Interviewer: The target is a sialoadhesin-like protein from Percomorphaceae, possibly a single domain: MSGAAITSTTAASGLVVFLLSLSVVQGQNDWGVNYTSTKICGIKGSTVDIHCSYTYPYSMNRHVINVQKTLWFTKGSNNEPVDLRTDSDYTGRVTYQCVNKTCTLKITDLRQRDSAVYKFRFITKHRKGKYTGSPGVTLSVTDLQVQVIRSTVQQDSTRAELKCQSTCSPDHTTYI

The starting minibinder is: GMTRMQAYARNRRAMYAVLREAQGYSLADLEEGLRLTRIVREIVADNEDYDDLLADLIDALEEMIREKRAQQ

Computed backbone of the complex, before any changes:
Amino acid sequence: MSGAAITSTTAASGLVVFLLSLSVVQGQNDWGVNYTSTKICGIKGSTVDIHCSYTYPYSMNRHVINVQKTLWFTKGSNNEPVDLRTDSDYTGRVTYQCVNKTCTLKITDLRQRDSAVYKFRFITKHRKGKYTGSPGVTLSVTDLQVQVIRSTVQQDSTRAELKCQSTCSPDHTTYI
Amino acid sequence: GMTRMQAYARNRRAMYAVLREAQGYSLADLEEGLRLTRIVREIVADNEDYDDLLADLIDALEEMIREKRAQQ
Repeated sequence: MSGAAITSTTAASGLVVFLLSLSVVQGQNDWGVNYTSTKICGIKGSTVDIHCSYTYPYSMNRHVINVQKTLWFTKGSNNEPVDLRTDSDYTGRVTYQCVNKTCTLKITDLRQRDSAVYKFRFITKHRKGKYTGSPGVTLSVTDLQVQVIRSTVQQDSTRAELKCQSTCSPDHTTYI
Repeated sequence: GMTRMQAYARNRRAMYAVLREAQGYSLADLEEGLRLTRIVREIVADNEDYDDLLADLIDALEEMIREKRAQQ
């Protein structure tokens, strides 16, 4: 450290301080997306709901802010997201619903390839009035596996105990 | 607390101040600064305002480096 600190002191110190100021989480108090859960599991072939709510100021630059569009994405950048509704990988399998700034993405017929980070973005008429929520929701899609644990025969009947397993925790898994 | 627009404007002013100071940086310091700027941009990429700001900073540092190299 010592040599780097000396060589970077006066000439480069302003740049380093500026960069550090951006890498520390700095809150702003008016724009946000709150994901209900940031990690969820789904079973292949089933349906999952992903939830968020969002906030924004009443006005910006003396103009009332009205949301024109909301979308979810896994692909593209925050500035140029690929809306899931137009993504050929999701044709016919996604539905968006927003009521009172609370939004749900529903994905049906889950596939292993649906495992991804899903982010929510809302867009107003103002150029700077667009916002994408971090960190998104990590969806993991797994198979449900069924094992016969025990078979017993009692008085002319057969009983079986079954074990259902997935790589998701049973306590934290959403099953449909 | 600070609004999103106020934070962006403050950070942009700070960036311009850094660019004025960078006029006096050596080539080696500019090159290291550019490397660090790119690393931080990846770290903060989820913040659109920071990503936009750092794209401009990267462009400016690249130009300064080209100018310093041309003087050698």

Designer: All structures and changes in binding here are predictions, not measurements.

Interviewer: The first trial changes M to L at position 15, in the binder's first helix, and V to T at position 44, in its second. M15 rests against target F18, and V44 grazes target L22 and S23. Where does the variant land relative to the starting design?

Designer: Below it in predicted binding, so the start remains the incumbent. L15 still meets target F18, and T44 grazes only target L22. The binder's M2 also loses its backbone hydrogen bond to target N29. A polar threonine may suit this greasy patch poorly, but either change could be responsible.

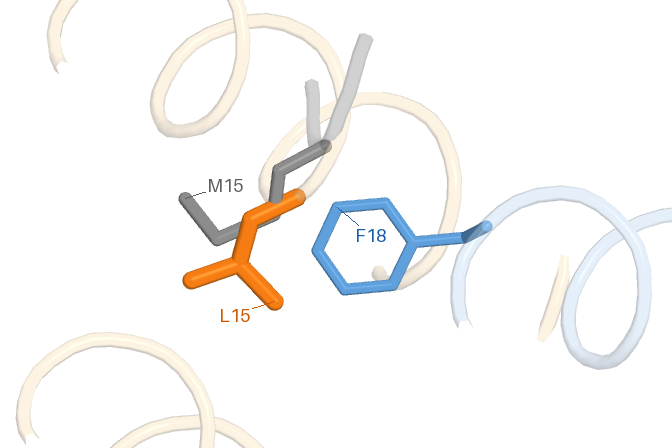
M to L at position 15 beside target F18, with the old side chain gray, the new one orange and target residues blue. Only one of the repeated predictions is pictured each time, with dashes for its possible hydrogen bonds; the description keeps to bonds found in a majority of the models.

Interviewer: Next is Y to F at both positions 25 and 50. Loop residue Y25 lies against target A11, A12 and L15, hydrogen bonding to the backbone of A11 and L15. Y50, in the third helix, touches target L22. Is affinity lost or gained?

Designer: Neither, by the prediction, and the incumbent stays. F50 still touches target L22, while F25 has no lasting contact. Neither hydroxyl seems essential.

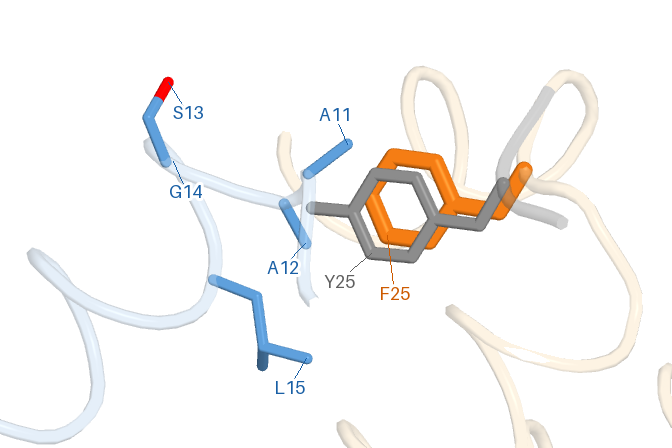
Y to F at position 25, with target residues A11 through L15.

Interviewer: Take M to F at position 5, in the first helix, and E to K at position 48, in the third. M5 touches target M60, while E48 touches target N79 and forms a salt bridge with target R121. Is binding preserved, improved or reduced?

Designer: Greatly reduced in the prediction, with no reliable placement of the binder. Lysine would put a positive charge beside target R121, a plausible cause, though the phenylalanine may contribute.

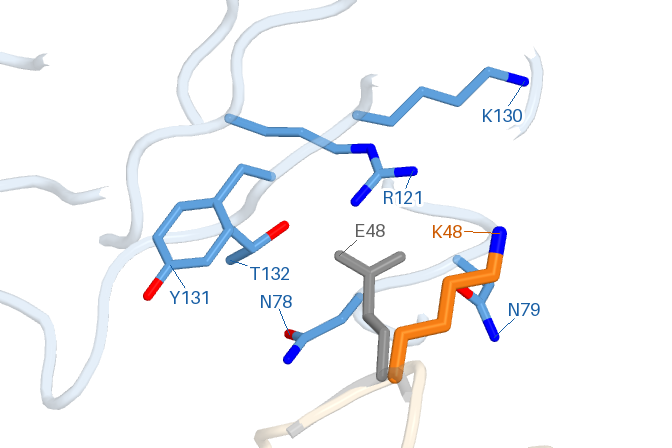
E to K at position 48, overlaid on the incumbent's pose, with target residues including N79 and R121.

Interviewer: What about M to Y at position 2 and L to W at position 57? M2, in the opening loop, bonds backbone to backbone with target N29. L57, in the third helix, sits against target F18. Does this impair binding?

Designer: Yes, predicted binding is severely impaired, and the complex has no trustworthy arrangement. Tryptophan may be too bulky beside target F18, but its effect can't be separated from the tyrosine's.

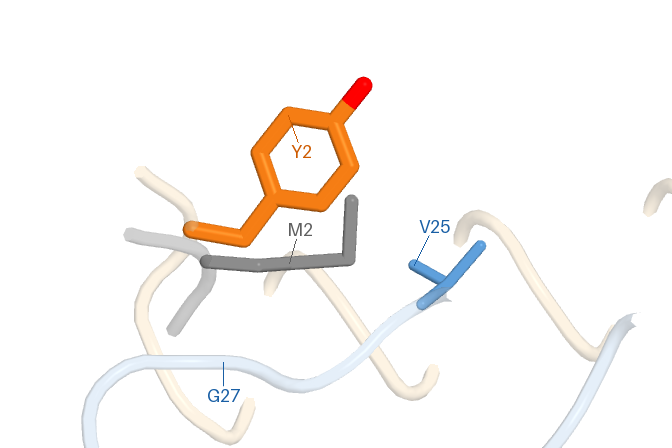
M to Y at position 2, near target V25 and G27.

Interviewer: In the third helix, consider Y to K at position 50 and L to I at position 53. The old residues lie against target L22 and F18, respectively. Would you expect the hold to loosen?

Designer: No, it is predicted to tighten, and this variant becomes the incumbent. K50 keeps the contact with target L22 and adds hydrogen bonds to the backbone of target L22 and V24, while I53 only brushes target F18. Lysine's carbon chain can cover the leucine while its amine reaches carbonyls at the end of the target helix. That may explain the gain, though neither change appears alone.

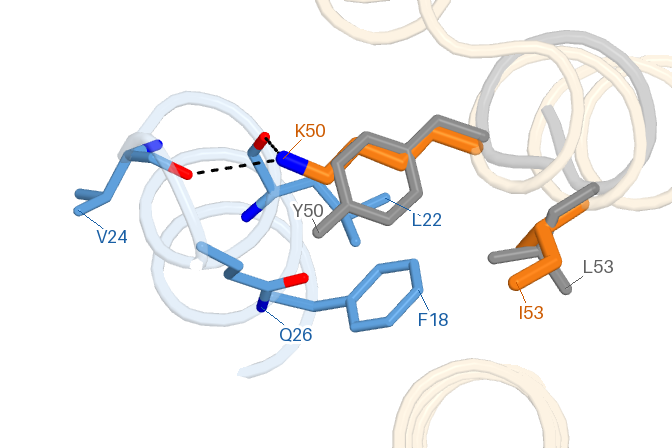
Y to K at position 50 and L to I at position 53, with target F18, L22, V24 and Q26.

Interviewer: Now G to S at position 1 and D to E at position 52. The backbone of G1 hydrogen bonds to target N29, and D52, in the third helix, hardly reaches target K128. What is your best estimate for binding?

Designer: It strengthens, by this estimate, and both changes carry forward into the new incumbent. S1 only grazes target N29, but E52 forms salt bridges with target R127 and K128. Glutamate's extra carbon probably brings its charge within reach of that basic loop.

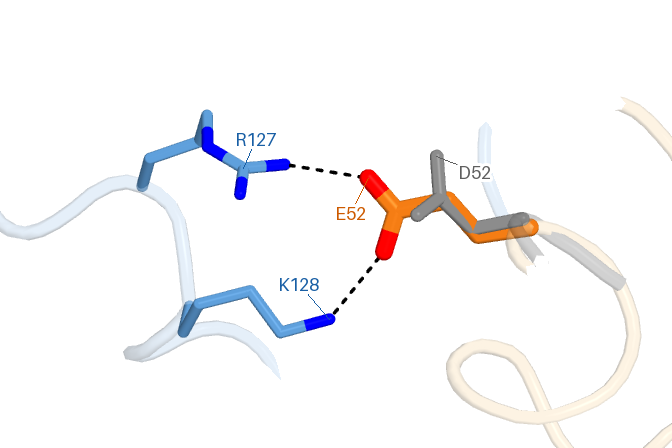
D to E at position 52, beside target R127 and K128.

Interviewer: The next trial has S to T at position 1 and G to Y at position 33, in the second helix. S1 brushes target N29, and G33 brushes target L15. Where does it land?

Designer: On par in predicted binding, so the incumbent stays. T1 still grazes target N29. Y33 lies against target S13, L15 and V16 and hydrogen bonds to that serine, while the binder's M2 loses its backbone bond. Added contacts need not bring a net gain.

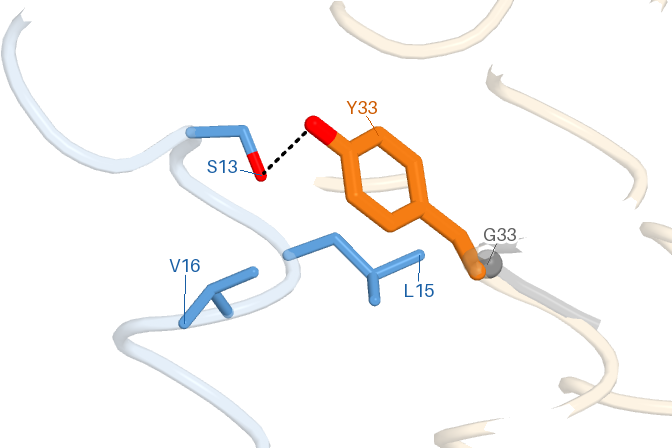
G to Y at position 33, with target S13, L15 and V16.

Interviewer: Consider Y to W at position 25 and I to W at position 53. In the incumbent, Y25 rests on target L15 and I53 skims target F18. Does affinity rise or fall?

Designer: Predicted affinity falls steeply, and no dependable binding pose emerges. Either tryptophan might crowd the target helix, but that is conjecture.

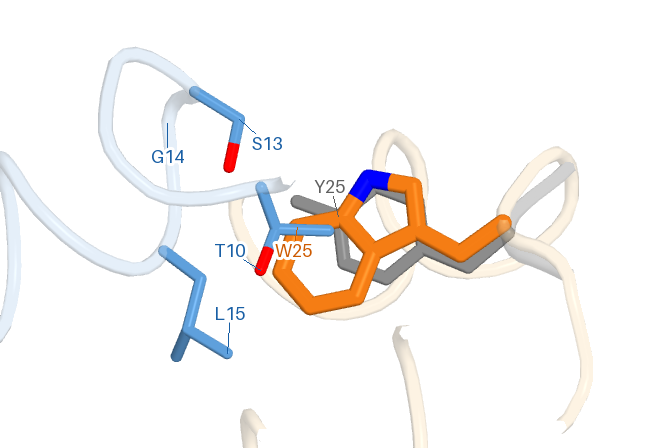
Y to W at position 25, overlaid on the incumbent's pose, with target T10, S13, G14 and L15.

Interviewer: Then comes S to A at position 1 and D to Q at position 46. S1 grazes target N29. D46, in the loop before the third helix, hydrogen bonds to target N78 and S134 and forms a salt bridge with target K119. Is binding preserved, improved or reduced?

Designer: Sharply reduced, as modelled. A1 skims target G27 and N29, and the binder's M2 loses its backbone bond. Q46 keeps only its own backbone's bond to target N78. Neutral glutamine cannot replace the salt bridge, so I suspect the lost aspartate matters most.

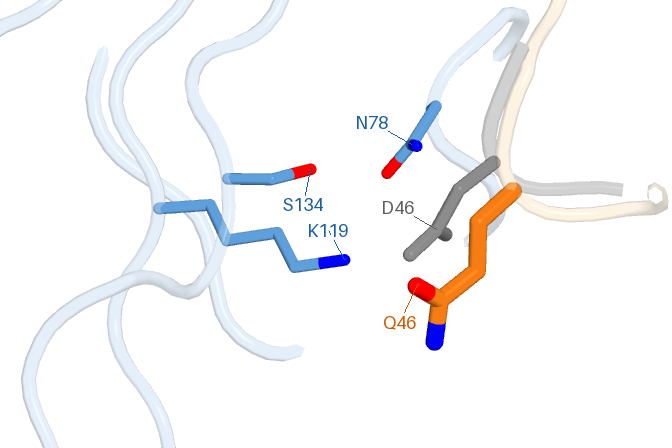
D to Q at position 46, with target N78, K119 and S134.

Interviewer: Suppose it is D to Y at position 46 and E to S at position 48. Those acids pair with target K119 and R121, respectively, and both contact target N78. Is binding impaired?

Designer: Yes, heavily in the prediction, which leaves the binder's position uncertain. Both negative charges facing these basic strand residues are gone, a likely explanation consistent with the earlier changes here.

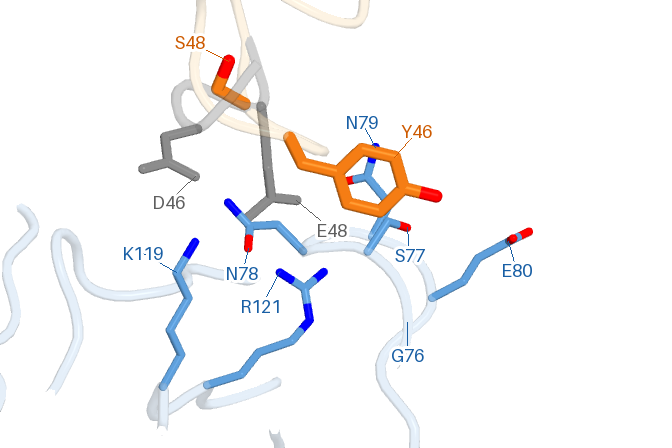
D to Y at position 46 and E to S at position 48, overlaid on the incumbent's pose, with target residues including N78, K119 and R121.

Interviewer: Next, V to Y at position 18 and K to F at position 50. The binder's V18, in the first helix, touches target L15 and F18. K50 lies on target L22 and bonds to the nearby backbone. Would the hold loosen?

Designer: Yes, the predicted hold is far looser. Y18 adds contact with target G14, and F50 keeps target L22 but loses the hydrogen bonds. The binder shifts, and its R4 lets go of target Q28 and D30. Tyrosine's bulk may displace it, compounding the loss of the lysine.

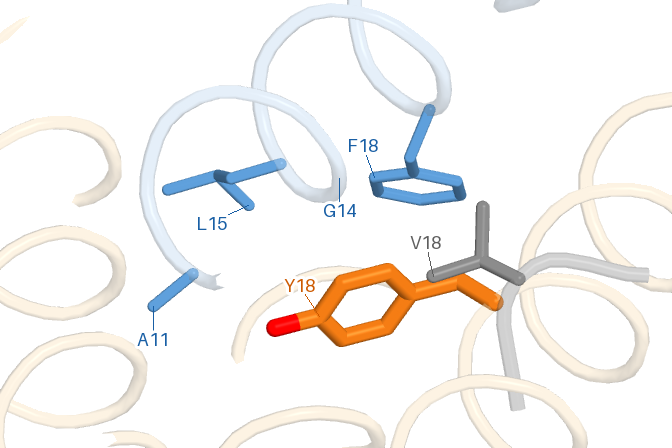
V to Y at position 18, with target A11, G14, L15 and F18.

Interviewer: What is your estimate for Y to N at position 8 with E to T at position 52? Y8, in the first helix, leans on target K128, and E52 pairs with target R127 and K128.

Designer: Binding weakens greatly, by this estimate. Neither new residue keeps a stable contact, and the binder's R4 again loses target Q28 and D30. Both replacements are probably too short for the basic loop, and threonine lacks the charge.

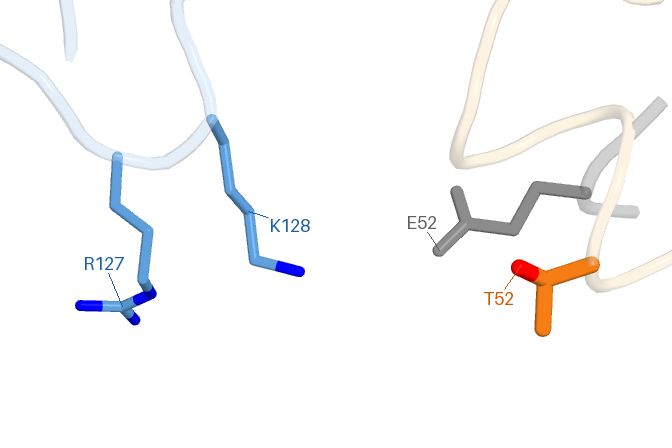
E to T at position 52, near target R127 and K128.

Interviewer: Take A to L at position 14, in the first helix, and Y to I at position 25. The old residues touch target F18 and L15, respectively. Where does this variant land?

Designer: Far below the incumbent in predicted binding, without a credible pose. Leucine may not fit where alanine meets target F18, or the binder's loop may need a tyrosine-sized ring. This trial can't distinguish them.

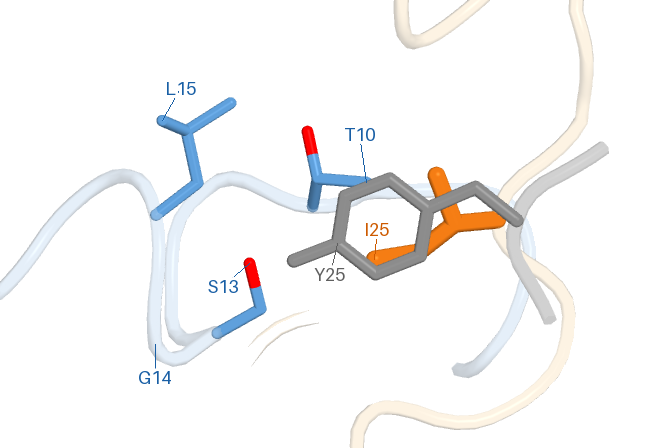
Y to I at position 25, overlaid on the incumbent's pose, with target T10, S13, G14 and L15.

Interviewer: Now A to E at position 45 and L to F at position 54. Loop residue A45 grazes target N78, and L54, in the third helix, sits on target L22. Is affinity lost or gained?

Designer: Predicted affinity is about the same, so the incumbent stays. E45 finds no consistent partner, while F54 spans target L19 and L22. The ring seems to fit this hydrophobic surface without evident benefit.

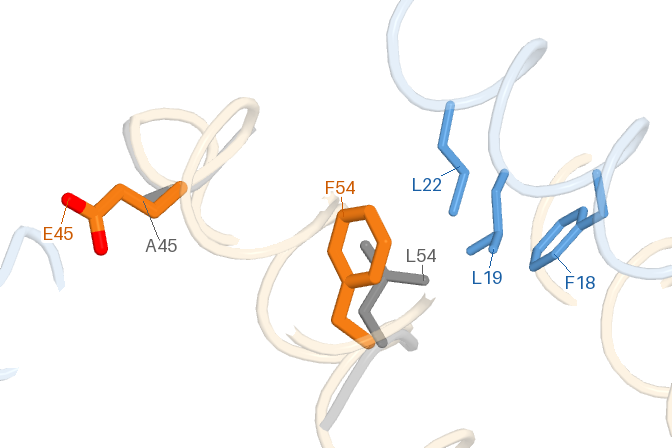
L to F at position 54 and A to E at position 45, with target F18, L19 and L22.

Interviewer: Pair L to F at position 54 with V to L at position 40 instead. L54 touches target L22, and V40, in the second helix, touches target L19. Is binding preserved, improved or reduced?

Designer: Reduced, according to the prediction. F54 again spans target L19 and L22, L40 stays on target L19, and the binder's M2 loses its backbone bond. Since F54 was tolerated before, L40 is suspect, perhaps because two enlarged side chains crowd the same target leucine.

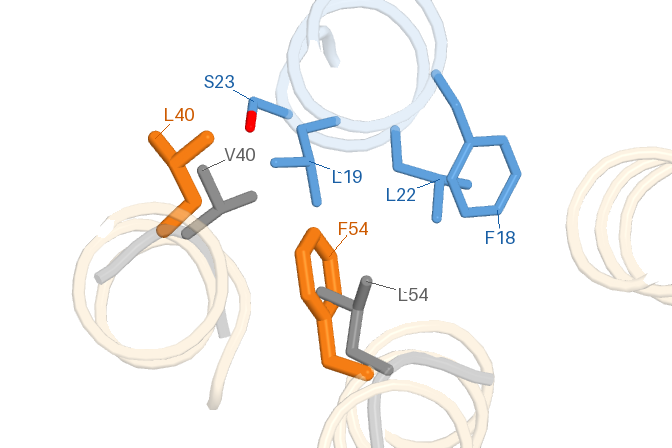
L to F at position 54 and V to L at position 40, with target F18, L19, L22 and S23.

Interviewer: Consider V to H at position 44 and L to K at position 54. V44 brushes target L22 and S23, and L54 rests on target L22. Does this impair binding?

Designer: Yes, predicted binding drops a long way. H44 only skims target S23, and K54 still touches target L22. The binder's D46 loses its salt bridge to target K119 and a hydrogen bond to target N78. Polar groups in this hydrophobic patch may unsettle the neighbouring loop.

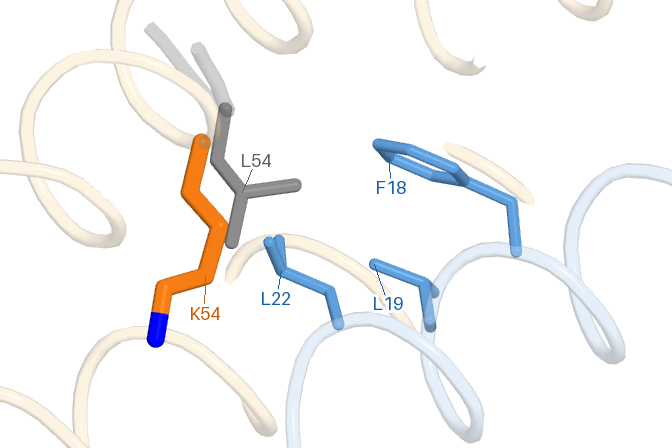
L to K at position 54, with target F18, L19 and L22.

Interviewer: Which design is best overall?

Designer: The one carrying G to S at position 1, Y to K at position 50, D to E at position 52 and L to I at position 53. It has a confidently modelled interface and far better predicted binding than the start.

Its sequence is: SMTRMQAYARNRRAMYAVLREAQGYSLADLEEGLRLTRIVREIVADNEDKDEILADLIDALEEMIREKRAQQ

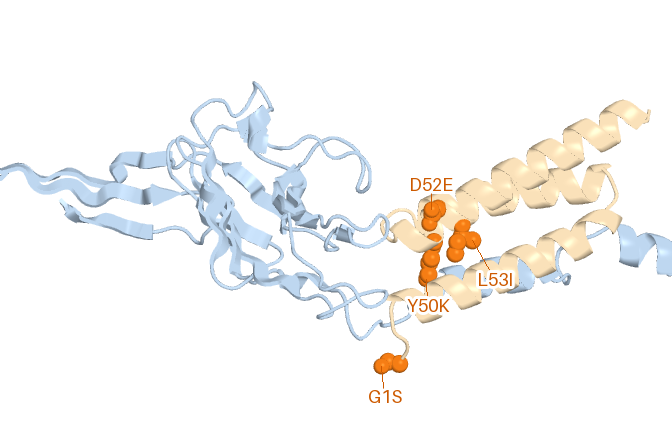
The whole final complex, with the target pale blue, the binder pale orange and side chains that differ from the start as orange spheres.

Interviewer: What does this target want from a binder?

Designer: The predictions favor modestly sized hydrophobic side chains against the target helix bearing L15, F18, L19 and L22, supplied by binder A14, M15, V18, V40, L54 and L57. They favor lysine at binder position 50, reaching the backbone at that helix's end. They also favor acids facing the target's basic residues: D46 for K119, E48 for R121, and D49 and the longer E52 for the loop holding R127 and K128. The binder's R4 and Y8 contact that loop too, and R4 also lies against target W31 and Y131.

Because the changes come in pairs, individual blame is tentative. Still, the predictions argue against removing or reversing those negative charges, making positions 44 and 54 polar, or forcing bulky side chains against target F18.